Student: The target is a VRR-NUC domain-containing protein from Moraxella: MSEDSEQKAIISWARWQPLFDLGMAGMIADYLHHSPNGGARSGREGANFKRMGTKAGFPDLFLFIPHGGYHGLFIELKAPKGKTKDGKHKQAGKVSELQQAMIDRLNAQGYKAVVAYGATGAIDEIKAYLGINEV
The starting binder is an antibody Fv: VH: QVQLQQSGAELVRAGSSVKMSCKASGYTLTRSILNWVKQRPGQGLEWIGYIVTGPGYTSYNEKFKGKTTLTVDRSSSTAYMQLRSLTSEDAAVYFCARLPSRRRKGSAFDLDSWGQGTTLTVSS VL: DIQMTQTTSSLSASLGDRVTISCRASQDVYKFVNWYQQKPDGTVKLLIYYAKNLESGVPSRFSGSGSGTDYSLTISNLEHEDIATYFCQQPFDDVITFGGGTKLEIK

Predicted structure:
Amino acid sequence: MSEDSEQKAIISWARWQPLFDLGMAGMIADYLHHSPNGGARSGREGANFKRMGTKAGFPDLFLFIPHGGYHGLFIELKAPKGKTKDGKHKQAGKVSELQQAMIDRLNAQGYKAVVAYGATGAIDEIKAYLGINEV
Amino acid sequence: QVQLQQSGAELVRAGSSVKMSCKASGYTLTRSILNWVKQRPGQGLEWIGYIVTGPGYTSYNEKFKGKTTLTVDRSSSTAYMQLRSLTSEDAAVYFCARLPSRRRKGSAFDLDSWGQGTTLTVSS
Amino acid sequence: DIQMTQTTSSLSASLGDRVTISCRASQDVYKFVNWYQQKPDGTVKLLIYYAKNLESGVPSRFSGSGSGTDYSLTISNLEHEDIATYFCQQPFDDVITFGGGTKLEIK
């Protein structure tokens, strides 16, 4: 599965996860933001976003719920290991130097910033961050 | 054990309204999401909407907005669905079903407990 | 809305058989497919979630598979209690849709 496919799986899961056990209204998905980073862009578009303050390596997901002494949870999502459509093995995605540097900066500022592999990894990090169990 | 007990069959005139019930037991009603599903003979199942039974928030399939109202009475652990302006198209079996608070990958809209269904017949 | 199509509306099989029920989504649903069993008395039970995961308490003779737009439910060692109608359902989109159902009869 691609990173995009895994992210869609995270959002579909989060849409149906109520927060009333934490005393909050709504669902996890209501507080889980996707930063639409990257994608194919012209050099002119890329330069404009940089002038507007877009940060290279910024994590894909932000859970804007302060919890456990942290200001929020950032997740850099990477594709898990898997197979291609024709049965060949696919390696897990890799964290770039820019991505690691941003993760380090976020952690230093009192956020929790992590790398997660696939939807399962990201869901586990969200559950651990919120301290929630299955019911 | 989780149980959802629905009210009995209804025979109602076209143009009028009906209100059916779904009584929950074996779990804390206010910590769940309760869904309603329509089944017409020879048709599939249609999702109507849900109510978050604690705060009372509702969400409806657009097809059923204006047709349905979902409510809950917390003191009796009973959810209600009202259908208005009945036509022959509303004649169906209606189910209530629980959406559990599951936290694992793929736990999206997995309705784990269903009521027995309420049959609605609409007379002209 | 995402349409879920079960082209086989009814299926007849013998005790002990292995049967496969198919479900096709109108677009990729990324393995977000659930399967439900509706017994003749009308009672409904969740069998499979996320294409292949067996719900607790469901016999292991039930299994699910598929990806993309094509999904299936397989019942091995068919038993009399498996007489039911089987529905697929996609929870991927914010409008939930079900297949039309496949009625299983045992001859």
């Amino acid at each position: 599965m691609s990173e995009d496919s895994e992210q869609k799986a995270i959002i579909s899961w989060a849409r149906w996860q109520p927060l009333f056990d934490l005393g909050m209204a709504g669902m996890i998905a209501d507080y889980l933001h996707h930063s639409p980073n990257g994608g194919a862009r012209s050099g002119r578009e890329g330069a404009n976003f940089k002038r507007m303050g877009t940060k290279a390596g910024f994590p894909d997901l932000f859970l804007f719920i302060p919890h456990g002494g942290y200001h929020g949870l950032f997740i850099e999502l990477k594709a898990p290991k898997g197979k291609t459509k024709d049965g060949k093995h696919k390696q897990a995605g890799k964290v770039s130097e820019l991505q690691q540097a941003m993760i380090d900066r976020l952690n230093a500022q009192g956020y929790k910033a992590v790398v997660a592999y696939g939807a399962t990894g990201a869901i586990d990090e969200i559950k651990a961050y919120l301290g929630i169990n299955e019911v | 054990q989780v149980q959802l007990q629905q009210s009995g069959a209804e025979l109602v005139r076209a143009g009028s309204s009906v209100k059916m019930s779904c009584k929950a037991s074996g779990y804390t009603l206010t910590r769940s999401i309760l869904n309603w599903v329509k089944q017409r003979p020879g048709q599939g199942l249609e999702w109507i909407g849900y109510i978050v039974t604690g705060p009372g928030y509702t969400s409806y399939n657009e097809k059923f907005k204006g047709k349905t109202t979902l409510t809950v009475d917390r003191s009796s652990s009973t959810a209600y669905m009202q259908l208005r302006s009945l036509t022959s198209e509303d004649a169906a079996v209606y189910f209530c079903a629980r959406l559990p608070s599951r936290r694992r990958k793929g736990s999206a809209f997995d309705l784990d407990s269903w009521g027995q269904g309420t049959t609605l017949t609409v007379s002209s | 809305d995402i349409q879920m199509t079960q082209t086989t509306s009814s299926l007849s099989a013998s005790l002990g058989d292995r049967v496969t029920i198919s479900c096709r989504a109108s677009q990729d649903v990324y393995k977000f497919v659930n399967w439900y069993q509706q017994k003749p008395d009308g009672t409904v039970k969740l069998l499979i979630y996320y294409a292949k995961n067996l719900e607790s308490g469901v016999p292991s003779r039930f299994s699910g598979s598929g990806s993309g737009t094509d999904y299936s439910l397989t019942i091995s060692n068919l038993e009399h209690e498996d007489i039911a109608t089987y529905f697929c359902q996609q929870p991927f989109d914010d409008v939930i849709t079900f297949g039309g159902g496949t009625k299983l009869e045992i001859k």
Where do they meet?

Tutor: The antibody covers a target helix bearing Ala9, Ser12 and Trp16, and the following loop with Pro18 and Phe20. Binder residues are marked heavy or light and numbered sequentially along each chain; unmarked residues are the target's. All structures and outcomes here are computational estimates, not measurements.

Student: The first trial changes heavy arginine 103 to glutamate and heavy phenylalanine 109 to isoleucine. Worth it?

Tutor: Probably, yes. A large gain in binding is predicted, and this becomes the working design. Heavy Arg103 hydrogen-bonds to the Pro18 backbone and lies against Lys127, Ile132 and Glu134, whereas glutamate makes no lasting contact. Heavy Ile109 keeps phenylalanine's contact with Trp16 and adds Trp13. The binder also shifts, bringing heavy Ile33 onto Trp16 and letting heavy Ser101 and Arg102 hydrogen-bond to Gln17 and Pro18, respectively. Better seating may explain the gain, but neither mutation can be credited alone.

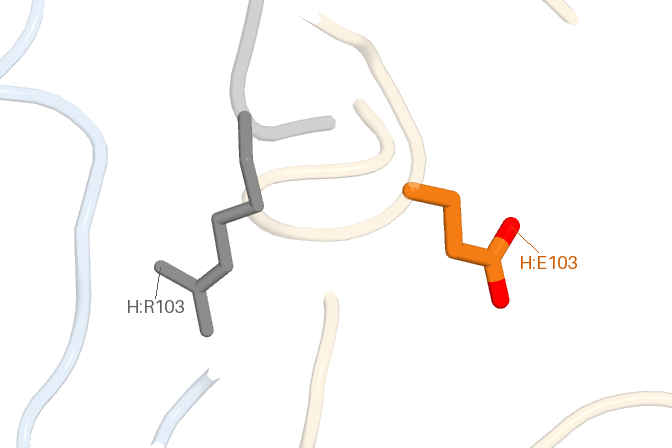
Heavy arginine 103 to glutamate, with the old binder overlaid on the new pose, the old side chain gray and the new orange; target residues, otherwise blue, are too distant to appear. These views use one predicted model apiece and draw its polar contacts as dashes; the text goes by what most predictions agree on, which may be fewer bonds.

Student: Does changing light tyrosine 30 to valine make the binder stick better?

Tutor: Yes, predicted binding improves, and the mutation is kept. Tyrosine rests against Ser5 and Lys8, valine against Met1 and Ser5, and heavy Ser107 now reaches Ala9. The smaller side chain may let the antibody settle more closely against the helix.

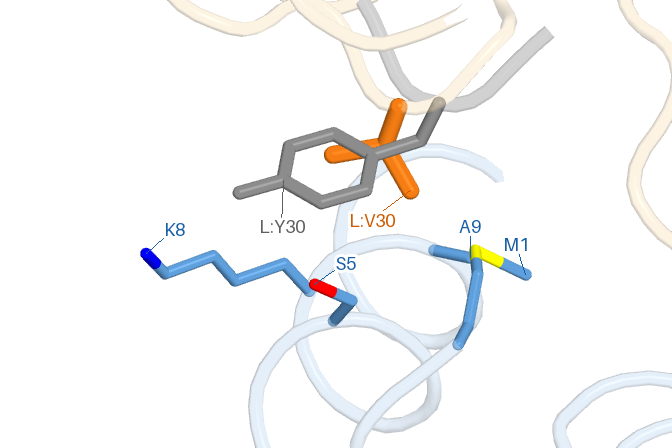
Light tyrosine 30 to valine, beside target Met1, Ser5, Lys8 and Ala9.

Student: Is heavy arginine 104 to tyrosine likely to make it stickier?

Tutor: No, it is predicted to be far less sticky, so arginine stays. The backbone of heavy Arg104 hydrogen-bonds to Lys127. Tyrosine loses that bond and only grazes Trp13 and Glu134, while heavy Ser107 leaves Ala9. Since either residue could offer a backbone bond, the ring probably disturbs how the loop sits.

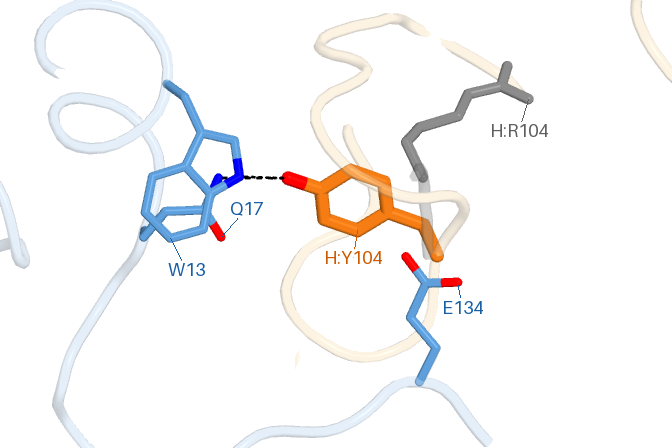
Heavy arginine 104 to tyrosine, with target Trp13, Gln17 and Glu134.

Student: How would you classify light isoleucine 96 to arginine: enhancing, neutral or detrimental?

Tutor: Strongly detrimental to predicted affinity, and it is dropped. Isoleucine sits against Trp16; with arginine, the binder cannot be placed reliably, so there are no new contacts to read. A long, charged side chain plausibly fits poorly in this hydrophobic spot.

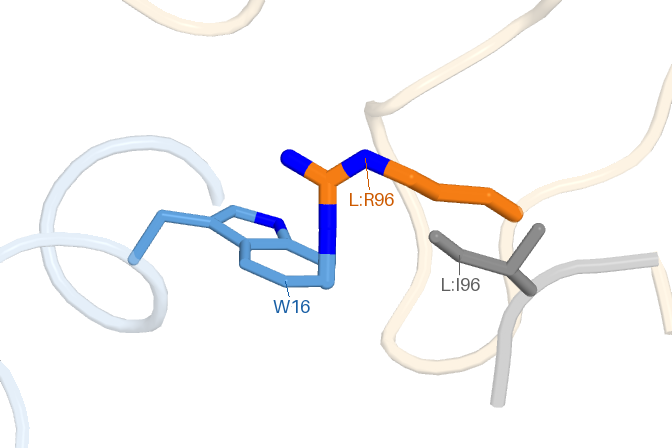
Light isoleucine 96 to arginine, with target Trp16.

Student: Is it worth changing heavy arginine 31 to methionine and heavy asparagine 35 to serine?

Tutor: Not for binding; no change is expected, and neither is kept. Heavy position 31 trades a hydrogen bond to the Asn133 backbone for packing against Asp21. Heavy position 35 loses only a faint touch on Trp16. These exchanges may roughly balance.

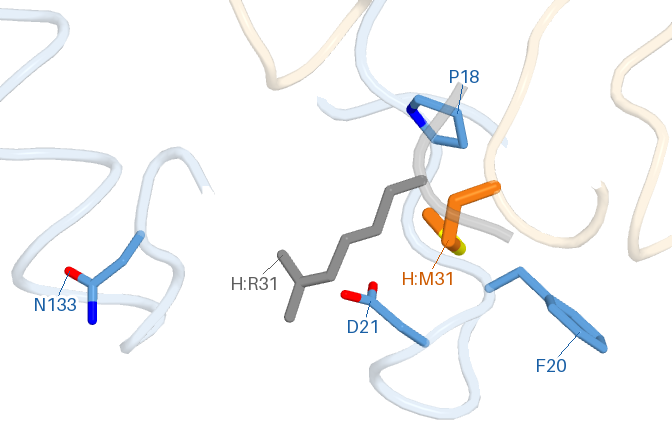
Heavy arginine 31 to methionine, near target Pro18, Phe20, Asp21 and Asn133.

Student: Does it stick better with heavy proline 55 to asparagine and light phenylalanine 32 to tyrosine?

Tutor: No, modelled binding worsens, so the working design stands. Heavy position 55 meets Phe20 either way. Light Tyr32 keeps the contacts with Ala9 and Ser12 and adds a hydrogen bond to the Ala9 backbone, but heavy Ser107 loses Ala9. The hydroxyl might crowd that spot, though the pair leaves the cause uncertain.

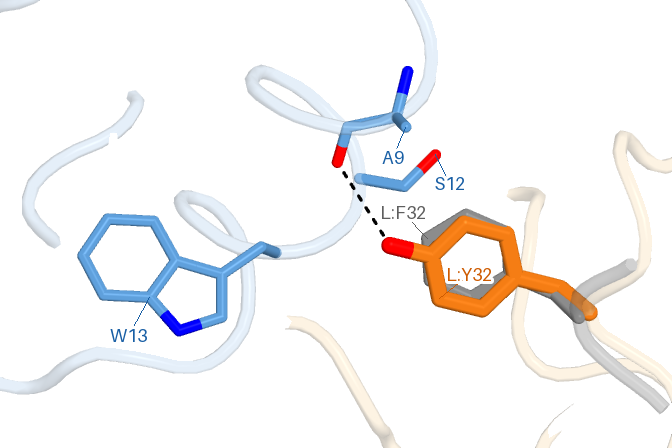
Light phenylalanine 32 to tyrosine, beside target Ala9, Ser12 and Trp13.

Student: Would heavy proline 55 to alanine make it stickier?

Tutor: No, predicted binding is about unchanged, and proline stays. Both residues lean on Phe20, suggesting that this contact does not need proline's ring.

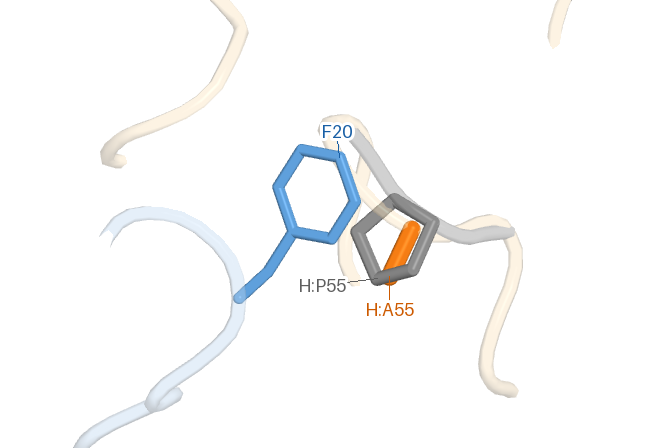
Heavy proline 55 to alanine, beside target Phe20.

Student: How do you classify heavy threonine 30 to phenylalanine with light aspartate 94 to glutamine?

Tutor: Neutral for computed affinity, so neither carries forward. Threonine rests against Phe20, which the larger phenylalanine only brushes. Light position 94 has just a glancing contact with Arg15, before and after. Putting one aromatic ring near another does not ensure that they pack.

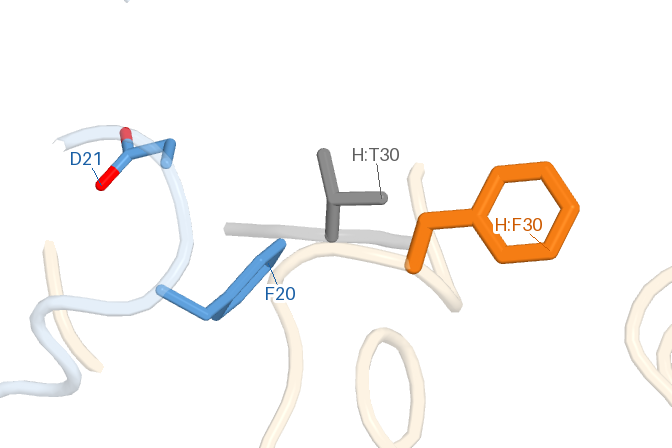
Heavy threonine 30 to phenylalanine, near target Phe20 and Asp21.

Student: What about heavy leucine 99 to glutamate with heavy serine 107 to lysine? Worth it?

Tutor: Probably not; binding is predicted to fall sharply, and both are discarded. Glutamate still meets Trp16, as leucine does. Lysine exchanges serine's Ala9 contact for Trp13, Ala119 and Ile123, and heavy Ile33 gains Met27. Both mutations put charges against nonpolar surfaces, where shedding water could cost more than the added contacts repay.

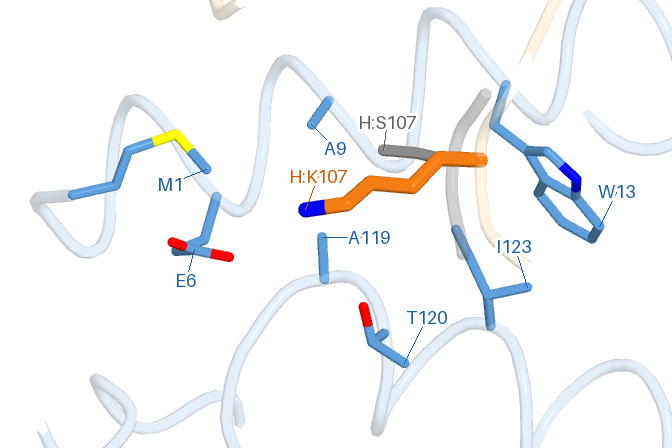
Heavy serine 107 to lysine, among target residues including Ala9, Trp13, Ala119 and Ile123.

Student: Do heavy arginine 102 to tyrosine and heavy serine 107 to proline make it stick better?

Tutor: Yes, predicted binding improves, and both join the working design. Heavy Tyr102 gives up arginine's salt bridge with Asp21 but retains the Ile132 contact and the bond to the Pro18 backbone. It adds packing against Gln17, Pro18 and Ile28, plus hydrogen bonds with Gln17 and Lys127. Heavy Pro107 keeps Ala9 and reaches Ala119 and Ile123. Elsewhere, heavy Thr30 bonds to Asp21 and heavy Ser101 to the Trp16 backbone. Tyrosine may fill its niche better while proline steadies the loop over a nonpolar patch, but their shares cannot be separated.

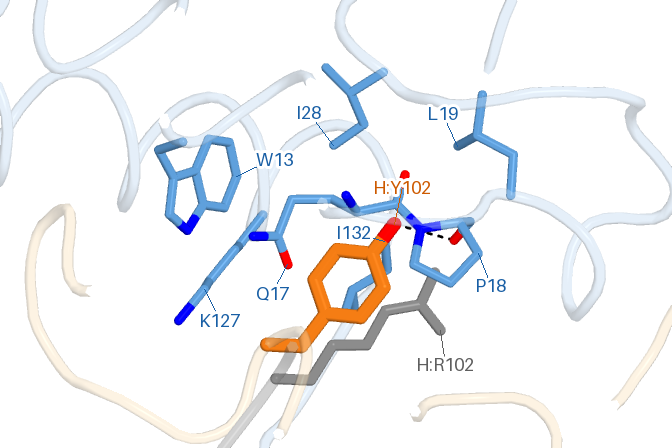
Heavy arginine 102 to tyrosine, among target residues including Gln17, Pro18, Ile28, Lys127 and Ile132.

Student: Is it likely to be stickier with heavy proline 55 to tryptophan and heavy proline 107 to asparagine?

Tutor: No, it is expected to be less sticky, so both prolines stay. Tryptophan keeps Phe20 and adds Ala25. Asparagine keeps Ile123 but trades Ala9 and Ala119 for Trp13. Despite some new contacts elsewhere, heavy Tyr102 loses Ile28 and its bond to the Gln17 backbone, and heavy Ile109 loses Ser12. Replacing heavy Pro107 may loosen their shared loop, although tryptophan could also contribute.

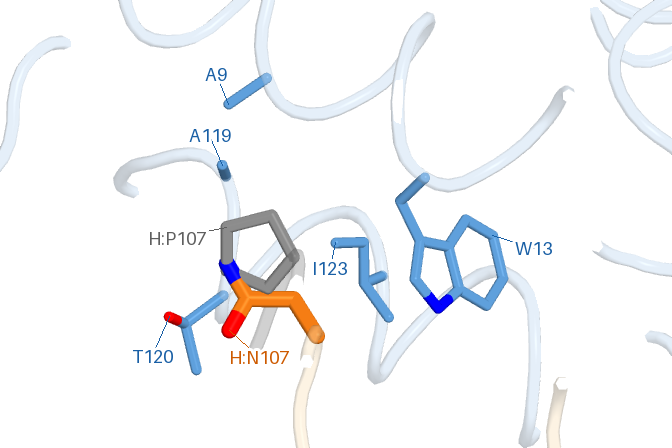
Heavy proline 107 to asparagine, near target Ala9, Trp13, Ala119, Thr120 and Ile123.

Student: Is heavy proline 55 to methionine enhancing, neutral or detrimental?

Tutor: Neutral in the prediction, and not adopted. Methionine meets Phe20 as proline does, while heavy Ser101 slips off Gln17 and heavy Ile109 off Ser12. As with alanine, the position seems tolerant of a different nonpolar side chain.

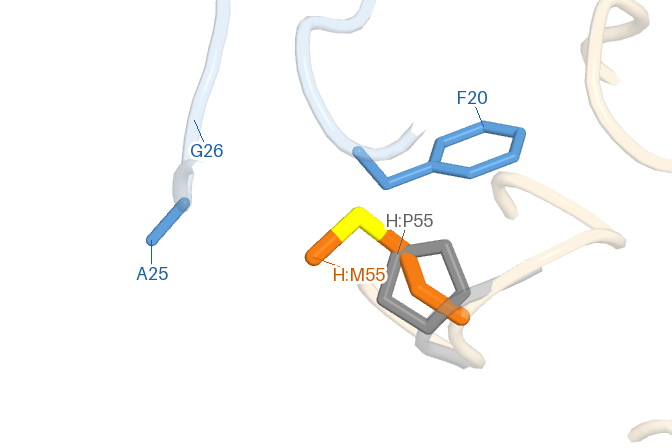
Heavy proline 55 to methionine, near target Phe20, Ala25 and Gly26.

Student: Are heavy tyrosine 57 to serine and heavy isoleucine 109 to tryptophan worth making?

Tutor: Probably not; binding is predicted to fall, and neither is kept. Serine loses only tyrosine's marginal contacts with Ala25 and Gly26. Heavy Ile109 fits against Ser12, Trp13 and Trp16, whereas tryptophan meets Trp16 alone. Excess bulk there is a plausible cause, though this trial does not isolate it.

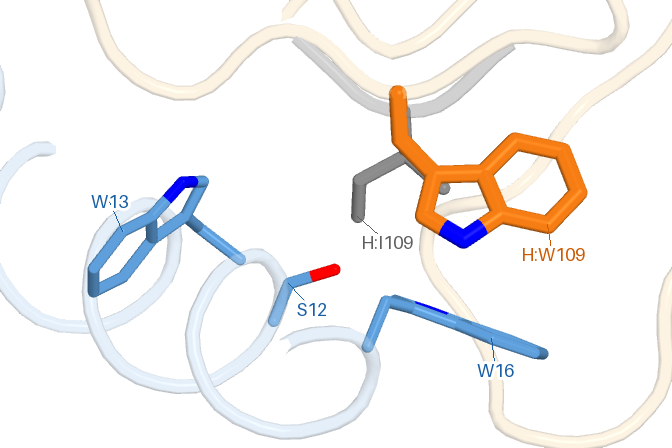
Heavy isoleucine 109 to tryptophan, beside target Ser12, Trp13 and Trp16.

Student: Does it stick better with heavy threonine 28 to isoleucine and heavy tyrosine 50 to tryptophan?

Tutor: No, modelled binding stays roughly where it is, and so does the working design. Isoleucine just skims Asp21, where threonine has no stable contact. Either ring at heavy position 50 covers Trp16 and Met27, so the larger one appears to add little.

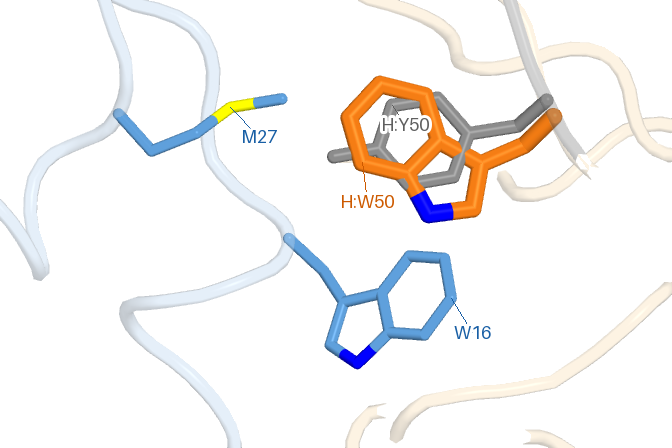
Heavy tyrosine 50 to tryptophan, beside target Trp16 and Met27.

Student: Would heavy isoleucine 109 to asparagine with light phenylalanine 92 to arginine make it stickier?

Tutor: No, weaker binding is predicted, and both are set aside. Asparagine keeps Trp16 and bonds to the Ser12 backbone, but no longer packs against Ser12 or Trp13. Light Arg92 retains its backbone bond to Ser12, losing the one to Arg15 and the ring's packing against Lys8 and Ser12. New backbone bonds from light Pro91 and Asp93 to Trp16 apparently cannot offset the lost nonpolar fit.

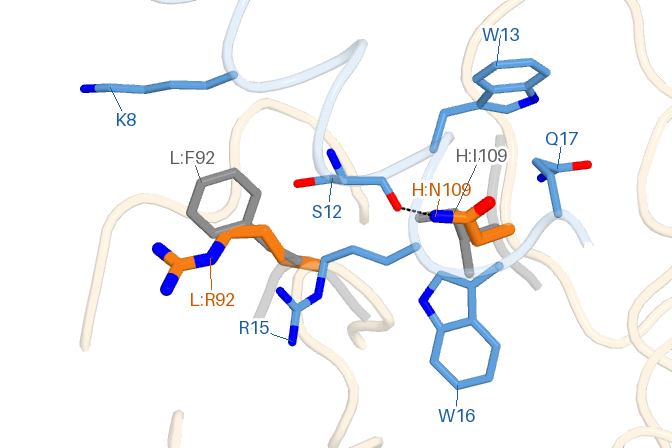
Heavy isoleucine 109 to asparagine and light phenylalanine 92 to arginine, with target residues including Lys8, Ser12, Trp13, Arg15 and Trp16.

Student: How would you classify heavy tyrosine 50 to threonine?

Tutor: Neutral for predicted affinity, so tyrosine stays. Threonine keeps Trp16 but loses Met27, and heavy Ile33 leaves Pro18. Heavy Val52 picks up Met27, which may compensate for the missing ring.

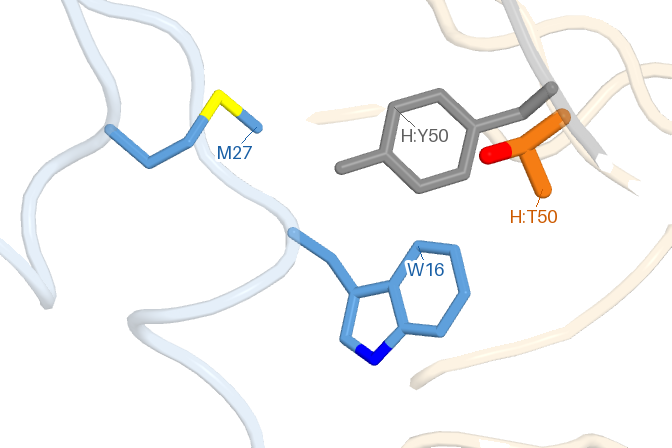
Heavy tyrosine 50 to threonine, beside target Trp16 and Met27.

Student: Which design is best overall?

Tutor: The working design from the tenth trial: VH: QVQLQQSGAELVRAGSSVKMSCKASGYTLTRSILNWVKQRPGQGLEWIGYIVTGPGYTSYNEKFKGKTTLTVDRSSSTAYMQLRSLTSEDAAVYFCARLPSYERKGPAIDLDSWGQGTTLTVSS VL: DIQMTQTTSSLSASLGDRVTISCRASQDVVKFVNWYQQKPDGTVKLLIYYAKNLESGVPSRFSGSGSGTDYSLTISNLEHEDIATYFCQQPFDDVITFGGGTKLEIK
It carries heavy Tyr102, Glu103, Pro107 and Ile109, plus light Val30. It is predicted to bind far better than the start, with a confidently modelled interface.

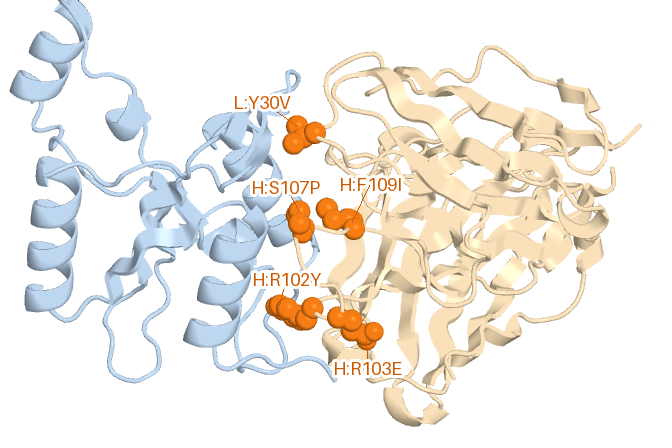
The final complex, with the target pale blue, the binder pale orange and side chains that differ from the start as orange spheres.

Student: So what does this target want from a binder?

Tutor: The predictions favor nonpolar side chains around Trp16, supplied by heavy Ile33, Leu99 and Ile109 and light Ile96. Along the helix, they favor phenylalanines at light 32 and 92 and a compact valine at light 30. In the long heavy loop, they favor tyrosine at 102, against Gln17, Pro18 and Ile28, together with proline at 107, against Ala9, Ala119 and Ile123, while heavy Arg104 keeps its backbone bond to Lys127. Several of these preferences rest on paired mutations and remain inferences.

Heavy positions 50 and 55 accept some variety without predicted gain. The things to avoid appear to be charge beside Trp16, charged or polar replacements for heavy Pro107, a bulky or polar residue at heavy 109, and tyrosine at heavy 104. Overall, the predictions favor snug nonpolar packing with the backbone hydrogen bonds preserved.